A phenylalanine lies at the heart of this site, on a helix of the target, and three side chains of the starting binder converged on it. The target was the small subunit of 3-isopropylmalate dehydratase, an enzyme of leucine biosynthesis, and the binder was a 75-residue, three-helix minibinder. Structures and effects on binding alike were computed, the effects from a structure prediction model's scoring of the interface; nothing was measured.

Target sequence: MQKANIDGKVWRFGKDIDTDLIIAARYLSTSVPEELAKHVMEDADPQFVKKMSSGDIIVAGENFGCGSSREHAPIALKAAGVAAVIAPTFARIFYRNAFNMGLPIFELQESAEIAEGDEISVDMNNGTITNKTSSKVYKFIPIPQFMQELIDAGGLMNFAQNEIKGK

Starting binder sequence: DEKPEKIAKRLFKRVKKSSKGADREVFEDYYFMFKDVYEYMEEKYGDDDDEENKELIELLREILKLARKELKKMQ

A model of the two together, with the target as the first chain:
Amino acid sequence: MQKANIDGKVWRFGKDIDTDLIIAARYLSTSVPEELAKHVMEDADPQFVKKMSSGDIIVAGENFGCGSSREHAPIALKAAGVAAVIAPTFARIFYRNAFNMGLPIFELQESAEIAEGDEISVDMNNGTITNKTSSKVYKFIPIPQFMQELIDAGGLMNFAQNEIKGK
Amino acid sequence: DEKPEKIAKRLFKRVKKSSKGADREVFEDYYFMFKDVYEYMEEKYGDDDDEENKELIELLREILKLARKELKKMQ
């Protein structure tokens, strides 16, 4: 019960959202998070960056983050203010990259029940997602404690630096 | 000043304890996650004289040794 909930409005996307849809290859000449953030999800929804608020949550179908294995995708999502991504499954390399970059992701088989514009709350302490709009409560697939520690530190590099400093 | 090998052993013990019940696939994920950050740091900062970067690179190298050993034990 030490982590604050992740509360946000849902932006809905389909299955097989690949890394090119998350951040198009034409923007990958930079790794600057602020520049990448301007174009996140651009080819899937050109209005996304303009209409979203920091703290909002992406809910997608299966296999989110498929395609090329680029850390730019979770970097862009996090820098844009996406607080979390919820999907039934994630591509394995995207899963690892998200935790390495400190982007919270949650596996939920019932993700199709969450609609665009719903208000949801993710409780990492209790392992639940509450849909405040529908009053439904779901349990997401448990996240290993080490992965939770990476999220808390803001990524693996920060986590390791804190260990060197004795924090 | 604590040596990177000692920090890595303490950190790796915590990673193993916090992953209670983890199978081989989960440890493979950990290995690749540490490896990816290590390779990034070596590529970008391997020639850097910054002492903090050098310590981080050495810590990651030592953690990878421990993770490889653990994965072999799980086969």
């Amino acid at each position: 019960m030490q982590k604050a909930n992740i509360d946000g409005k849902v932006w809905r996307f389909g299955k097989d959202i690949d890394t090119d849809l998350i951040i198009a290859a034409r923007y990958l000449s930079t790794s600057v998070p602020e520049e990448l953030a301007k174009h996140v999800m651009e080819d899937a929804d050109p209005q996304f960056v303009k209409k979203m608020s920091s703290g909002d949550i992406i809910v997608a179908g299966e296999n989110f983050g498929c395609g090329s294995s680029r850390e730019h995708a979770p970097i862009a999502l996090k820098a844009a203010g996406v607080a979390a991504v919820i999907a039934p499954t994630f591509a394995r390399i995207f899963y690892r990259n998200a935790f390495n970059m400190g982007l919270p992701i949650f596996e939920l088989q019932e993700s199709a029940e969450i609609a665009e514009g719903d208000e949801i709350s993710v409780d990492m302490n209790n392992g639940t997602i509450t849909n405040k709009t529908s009053s439904k409560v779901y349990k997401f697939i448990p996240i290993p404690q080490f992965m939770q520690e990476l999220i808390d530190a803001g990524g693996l590099m920060n986590f390791a630096q804190n260990e060197i400093k004795g924090k | 000043d604590e040596k990177p090998e000692k920090i890595a052993k303490r950190l790796f013990k915590r990673v193993k304890k916090s992953s209670k019940g983890a199978d081989r696939e989960v440890f493979e994920d950990y290995y690749f996650m540490f490896k990816d950050v290590y390779e990034y740091m070596e590529e970008k900062y391997g020639d850097d004289d910054d002492e903090e970067n050098k310590e981080l690179i050495e810590l990651l190298r030592e953690i990878l040794k421990l993770a490889r050993k653990e994965l072999k034990k799980m086969q």

That phenylalanine is Phe146 of the target, touched by the binder's Val15, Tyr30 and Phe34. Nearby, target Arg92 and Arg96 faced binder acids on helix 2, Met33 reached target Arg96, Phe99, Asn100 and Met147, and helices 1 and 3 covered a patch around target Phe159, Ala160, Glu163 and Ile164. The starting design was the first incumbent.

### Variant 1: Tyr30 to Leu, Asp36 to Tyr, Leu56 to Ala

On helix 2, Tyr30 packed on target Phe146 and Met147, while Asp36 only grazed Asn97 and Asn100. On helix 3, Leu56 packed on target Ala160, Gln161 and Ile164. The variant ranked far worse, and the incumbent stayed. Leu30 kept both contacts and Tyr36 gained a hydrogen bond to target Glu71, but Ala56 was left with only marginal contact. Lost hydrophobic bulk at position 56 may have contributed, though the three mutations were not separated.

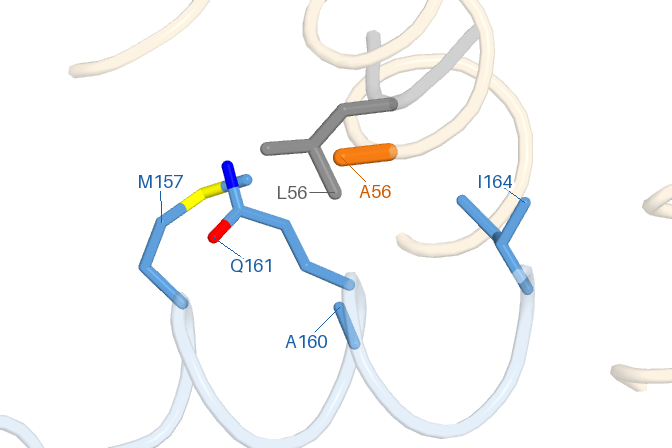
Leu56 to Ala, with the old side chain in gray, the new one in orange and target residues Met157, Ala160, Gln161 and Ile164 in blue. The close-ups each come from a single predicted structure, whose polar contacts are dashed; only those that persist from model to model count as bonds in the text.

### Variant 2: Arg14 to Asn, Ser19 to Tyr, Asp36 to Thr

Arg14, on helix 1, formed salt bridges with target Glu149 and Glu163. Ser19 had no lasting contact, and Asp36 was again marginal. The modelled interface deteriorated plainly, so the incumbent was retained. Asn14 and Tyr19 made no steady contact, and Thr36 did no more than Asp36 had. A neutral asparagine cannot replace arginine's charge beside two glutamates, which probably explains part of the loss.

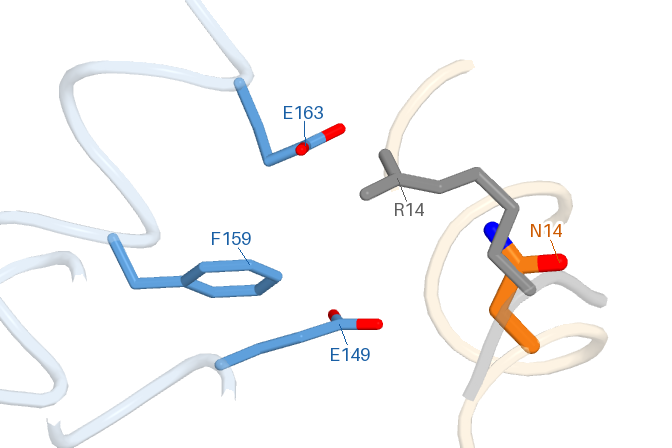
Arg14 to Asn beside target residues Glu149, Phe159 and Glu163.

### Variant 3: Ser18 to Glu, Phe34 to Trp

Ser18, near the end of helix 1, brushed target Gln145 and Phe146. Phe34, on helix 2, packed on target Phe146 and Leu156. With both mutations the design ranked better and became the incumbent. Glu18 now packed on Gln145, although its charge lay close to that of target Glu149, and Trp34 held the same two partners as Phe34. The larger aromatic surface may have helped, but the pair was not tested apart.

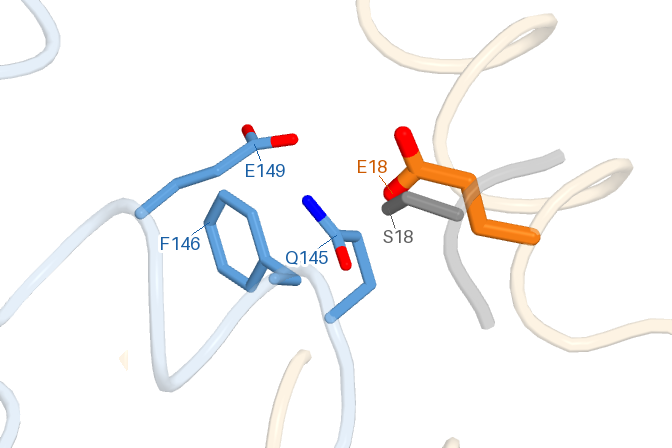
Ser18 to Glu beside target residues Gln145, Phe146 and Glu149.

### Variant 4: Glu18 to Ser, Tyr30 to Phe

This variant returned position 18 to serine, giving up the packing on target Gln145, and changed Tyr30, which packed on target Phe146 and Met147. It was computed to be far less favorable, and Glu18 and Tyr30 were kept. Ser18 fell back to slight contact, and Phe30 held Phe146 but not Met147. Several contacts appeared elsewhere, so the contact list alone does not account for so large a drop.

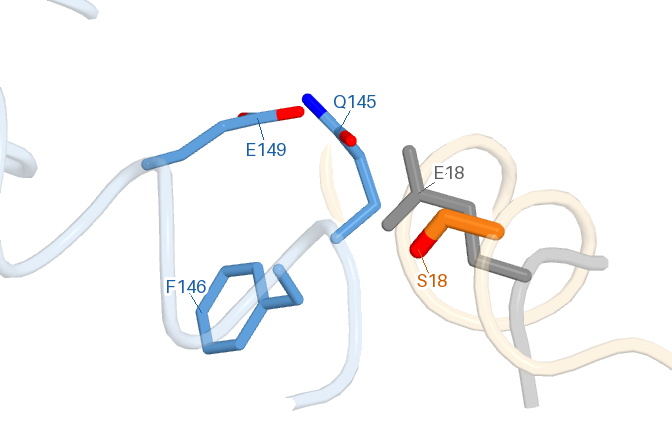
Glu18 to Ser beside target residues Gln145, Phe146 and Glu149.

### Variant 5: Met33 to Asp, Leu59 to Val

Met33, on helix 2, packed on target Arg96, Phe99, Asn100 and Met147, and its backbone hydrogen-bonded to Asn100. Leu59, on helix 3, packed on target Ala160 and Ile164. The variant ranked far worse and was dropped. The model did not settle on a placement, so no new contacts can be read. A charged aspartate probably suits the hydrophobic surfaces of Phe99 and Met147 poorly.

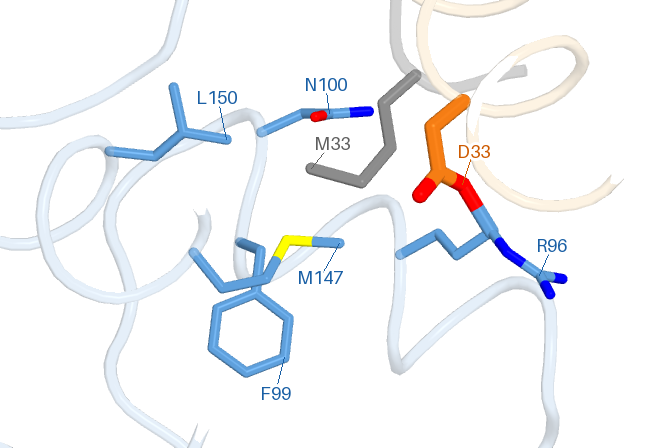
Met33 to Asp beside target residues Arg96, Phe99, Asn100, Met147 and Leu150.

### Variant 6: Tyr30 to Phe, Trp34 to Ile, Glu55 to Tyr

Tyr30 and Trp34 both packed on target Phe146, with Met147 and Leu156 as their respective second partners. Glu55, on helix 3, packed on target Ile164. Together the mutations caused a large predicted loss, leaving the incumbent in place. The binder's position was uncertain, hiding any new contacts. Isoleucine lacks tryptophan's aromatic surface, a possible factor among three.

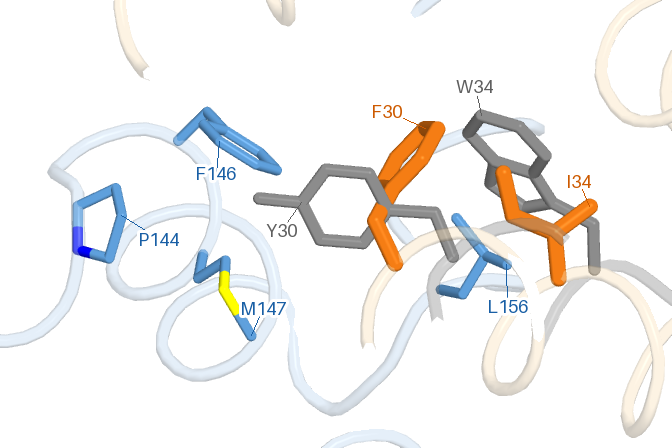
Tyr30 to Phe and Trp34 to Ile beside target residues Pro144, Phe146, Met147 and Leu156.

### Variant 7: Leu11 to Phe, Trp34 to Met

Leu11, on helix 1, packed on target Phe159, and Trp34 on target Phe146 and Leu156. The modelled interface deteriorated severely, and neither mutation was carried forward. With no dependable placement to inspect, the cause stays open: both replacements are hydrophobic, so polarity offers no simple explanation.

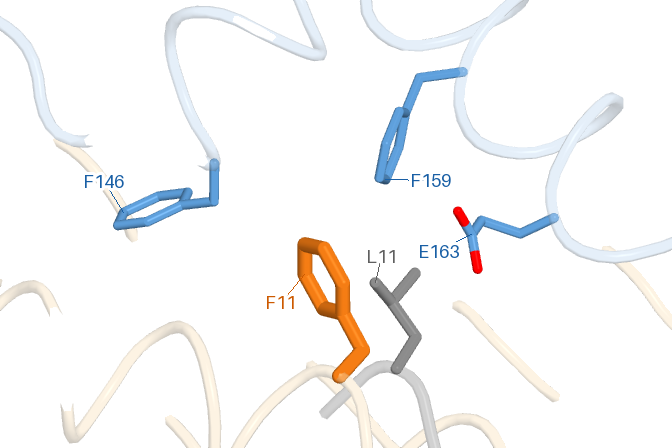
Leu11 to Phe beside target residues Phe146, Phe159 and Glu163.

### Variant 8: Tyr30 to Met, Met33 to Asn

Two neighbors on helix 2 changed: Tyr30, packed on target Phe146 and Met147, and Met33, packed on target Arg96, Phe99, Asn100 and Met147. The result ranked far worse than the incumbent, which remained. Again the model gave no trustworthy arrangement. Asparagine is more polar than methionine and probably covers the hydrophobic residues here less well, but the share due to Tyr30 is unknown.

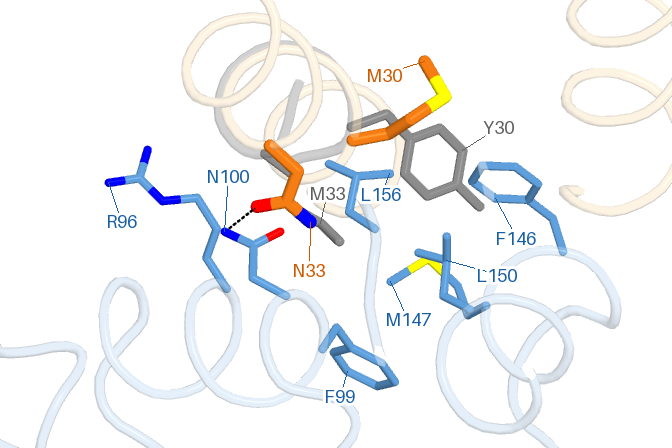
Tyr30 to Met and Met33 to Asn beside target residues Arg96, Phe99, Asn100, Phe146, Met147, Leu150 and Leu156.

### Variant 9: Arg14 to Tyr, Met33 to Glu

Arg14 held salt bridges with target Glu149 and Glu163, and Met33 its packing around target Phe99 and Met147. The combination was computed to be strongly unfavorable, and the incumbent was unchanged. Its pose could not be relied on. Tyrosine lacks arginine's positive charge and glutamate brings a negative one to a largely hydrophobic contact; either could have hurt.

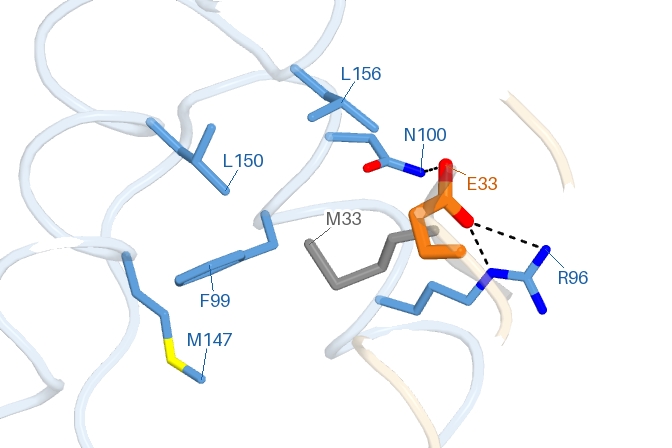
Met33 to Glu beside target residues Arg96, Phe99, Asn100, Met147, Leu150 and Leu156.

### Variant 10: Ile7 to Val, Phe32 to Gly, Glu52 to Tyr

Ile7, on helix 1, packed on target Glu163; Phe32, on helix 2, on target Arg96. Glu52, on helix 3, formed a salt bridge with target Lys165. The variant fell far behind and was discarded. Its contacts were not resolved with confidence. Glycine has no side chain with which to cover Arg96, and tyrosine cannot replace glutamate's charge, so both changes are plausible contributors.

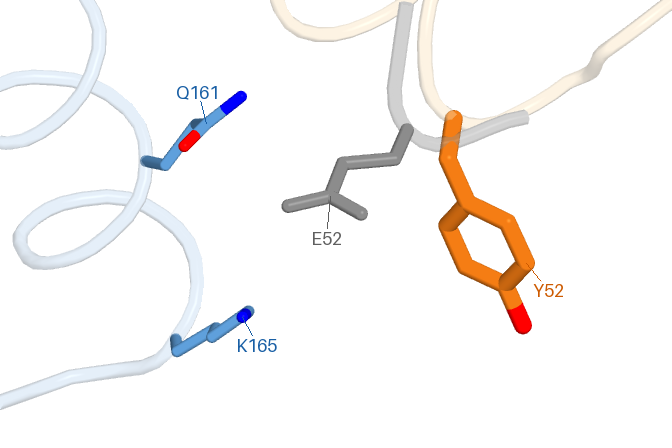
Glu52 to Tyr beside target residues Gln161 and Lys165, with the variant laid onto the earlier design's pose.

### Variant 11: Glu25 to Phe, Val37 to Ala

Glu25, at the start of helix 2, packed on target Arg92 and formed a salt bridge with it. Val37, further along, packed on target Leu156. The variant ranked worse, though not drastically so, and the incumbent held. Phe25 packed on target Tyr95, Phe99, Ile143, Pro144 and Met147, while Ala37 still touched Leu156. Despite the wider packing, losing the negative charge opposite Arg92 may have cost more.

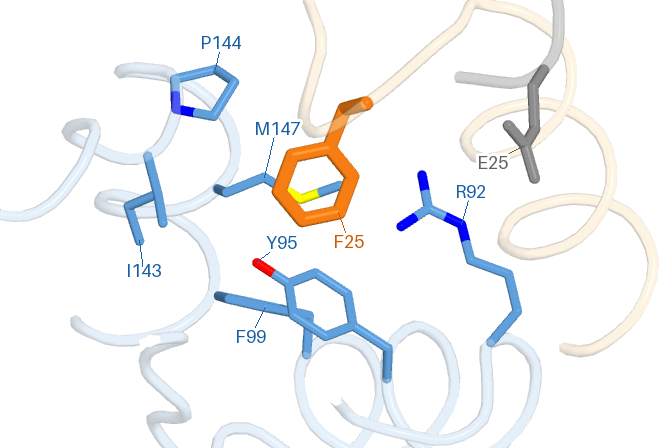
Glu25 to Phe beside target residues Arg92, Tyr95, Phe99, Ile143, Pro144 and Met147, with the old binder laid onto the new pose.

### Variant 12: Pro4 to Met, Val26 to Leu, Asp36 to Ser

Pro4, on helix 1, and Val26, on helix 2, had no steady contact with the target, and Asp36 merely skimmed Asn97 and Asn100. The modelled interface improved, and all three mutations passed into a new incumbent. Met4 packed on target Ile164, Leu26 on target Pro144, and Ser36 hydrogen-bonded to target Asn100. Added hydrophobic contact probably helped, but no single mutation can be credited.

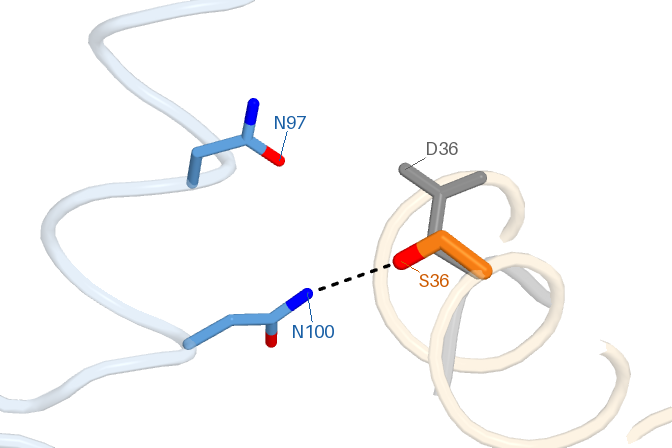
Asp36 to Ser beside target residues Asn97 and Asn100.

### Variant 13: Leu11 to Tyr, Leu26 to Asp, Met41 to Asn

In the new incumbent, Leu11 packed on target Phe159 and Glu163, Leu26 on target Pro144, and Met41, late in helix 2, on target Met157. The variant ranked far worse, so these residues stayed. Tyr11 packed on target Phe146 and Phe159 and hydrogen-bonded to the backbone of Phe146, and Asn41 still touched Met157. Asp26, however, lost Pro144, consistent with a charged side chain being a poor substitute for leucine there.

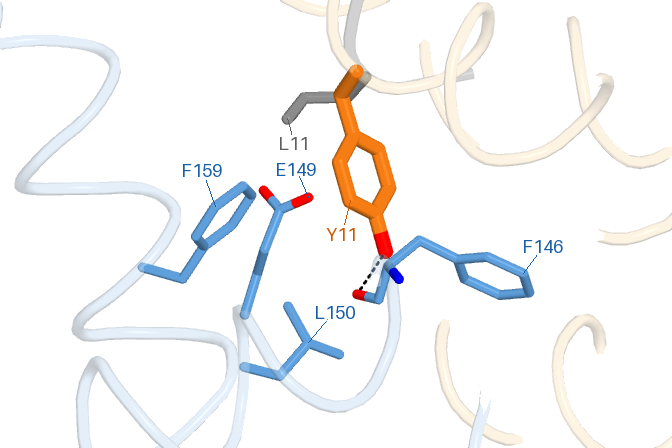
Leu11 to Tyr beside target residues Phe146, Glu149, Leu150 and Phe159, with the old binder laid onto the new pose.

### Variant 14: Lys3 to Arg, Val15 to Leu, Glu42 to Met

Lys3, on helix 1, hydrogen-bonded to the backbone of target Ile164. Val15 packed on target Phe146, and Glu42 made no steady contact. The predicted ranking was essentially unchanged, and the incumbent was kept. Arg3 preserved the hydrogen bond and also packed on Ile164; Leu15 kept Phe146. The replacements at these two contact positions were chemically similar, which fits the flat result.

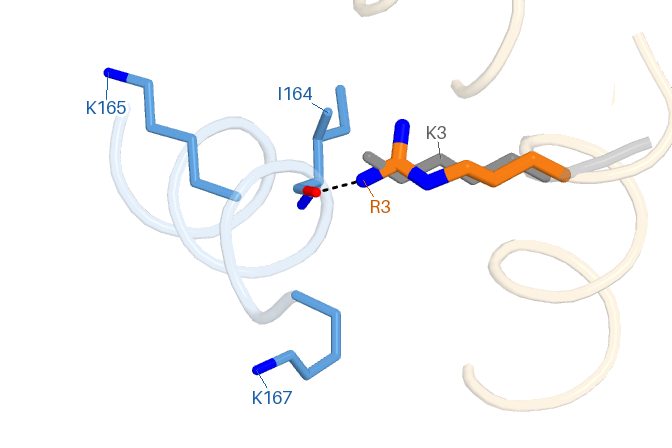
Lys3 to Arg beside target residues Ile164, Lys165 and Lys167.

### Variant 15: Phe32 to Tyr, Asp50 to Lys

Phe32 packed on target Arg96, while Asp50, in a loop, had no steady contact. The computed interface was neither meaningfully better nor worse, and the incumbent stood. Tyr32 still packed on Arg96 and Lys50 remained unengaged. Both residues at position 32 offer an aromatic ring, a likely reason for the similar result.

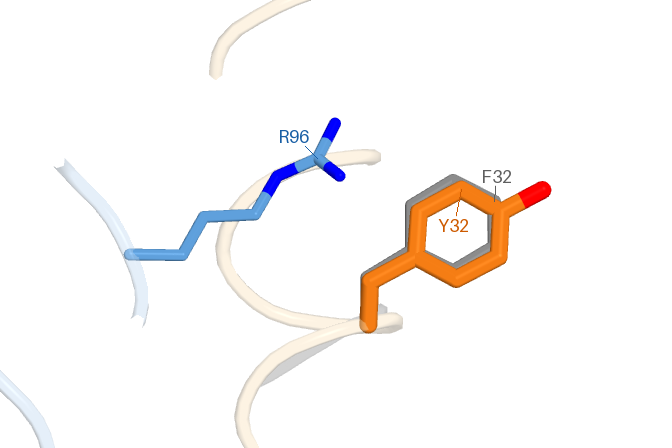
Phe32 to Tyr beside target residue Arg96.

### Variant 16: Lys3 to Arg, Phe32 to Tyr

Here the mutations at Lys3, hydrogen-bonded to the backbone of target Ile164, and Phe32, packed on target Arg96, were paired. The variant ranked level with the incumbent and did not replace it. Both contacts persisted, in keeping with the positive charge retained at position 3 and the aromatic ring at position 32.

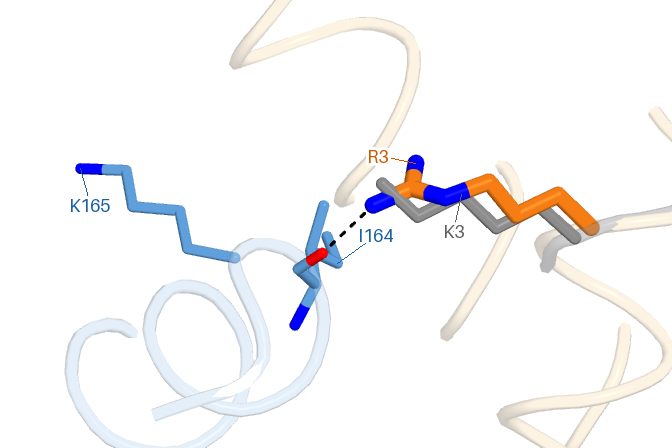
Lys3 to Arg beside target residues Ile164 and Lys165.

### Variant 17: Leu11 to Asn, Val15 to Tyr, Met33 to Trp

Leu11 packed on target Phe159 and Glu163, Val15 on target Phe146, and Met33 on target Arg96, Asn100 and Met147, with its backbone hydrogen bond to Asn100. The variant was predicted to be far worse, and the incumbent survived. Asn11 hydrogen-bonded to Glu163 but lost Phe159; Tyr15 kept Phe146. Trp33 touched six target residues, yet the bond to Asn100 was gone. Polar asparagine may have been a poor match for Phe159, but the mutations were not isolated.

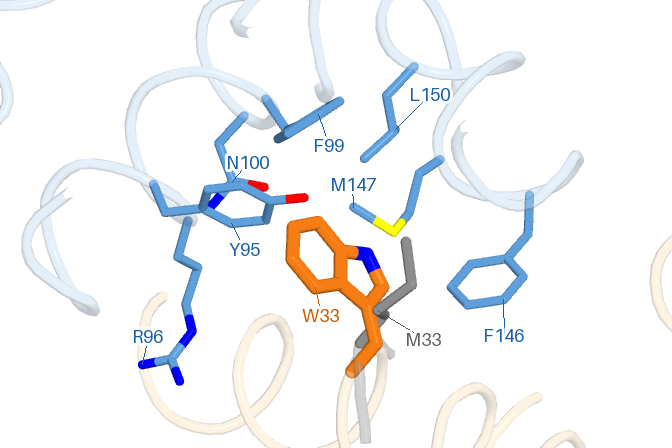
Met33 to Trp beside target residues Tyr95, Arg96, Phe99, Asn100, Phe146, Met147 and Leu150, with the old binder laid onto the new pose.

### The final design

The best-ranked design was variant 12, which combined Pro4 to Met, Ser18 to Glu, Val26 to Leu, Phe34 to Trp and Asp36 to Ser. It ranked better than the starting design, with a confidently predicted interface.

Final binder sequence: DEKMEKIAKRLFKRVKKESKGADRELFEDYYFMWKSVYEYMEEKYGDDDDEENKELIELLREILKLARKELKKMQ

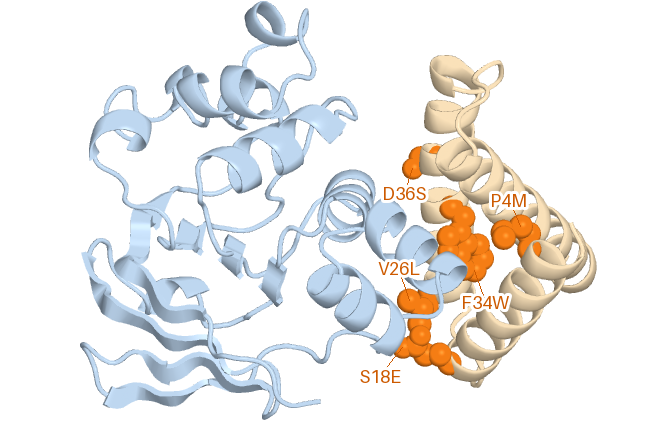
The whole final complex, with the target in pale blue, the binder in pale orange and the side chains that differ from the start as orange spheres.

### What this target wants from a binder

The predictions favor a hydrophobic and aromatic core on helix 2. Tyr30 and Trp34 should meet target Phe146, and Met33 should sit among target Arg96, Asn100 and Met147. Every variant that changed Tyr30 or Met33 ranked far worse, as did both that replaced Trp34, although always alongside other mutations. At position 33, aspartate, asparagine, glutamate and even the larger tryptophan all fared badly, so contact count alone is a poor guide.

Around that core, charge matters. Glu25 and Asp29 suit target Arg92, Arg14 suits target Glu149, and Glu52 suits target Lys165; variants that neutralized position 14, 25 or 52 all ranked worse. Position 32 appears to need an aromatic ring over target Arg96, with phenylalanine and tyrosine about equal. Position 3 tolerates lysine or arginine near target Ile164.

Leucine is the safest choice at position 11, where phenylalanine, tyrosine and asparagine each appeared in a much poorer variant. At the edges, the predictions favor methionine at position 4, leucine at position 26 and serine at position 36, though these were tested only as a set. What to avoid is polar or charged replacement within the hydrophobic core, loss of charges that face opposite charges, and the assumption that more contacts mean a better interface.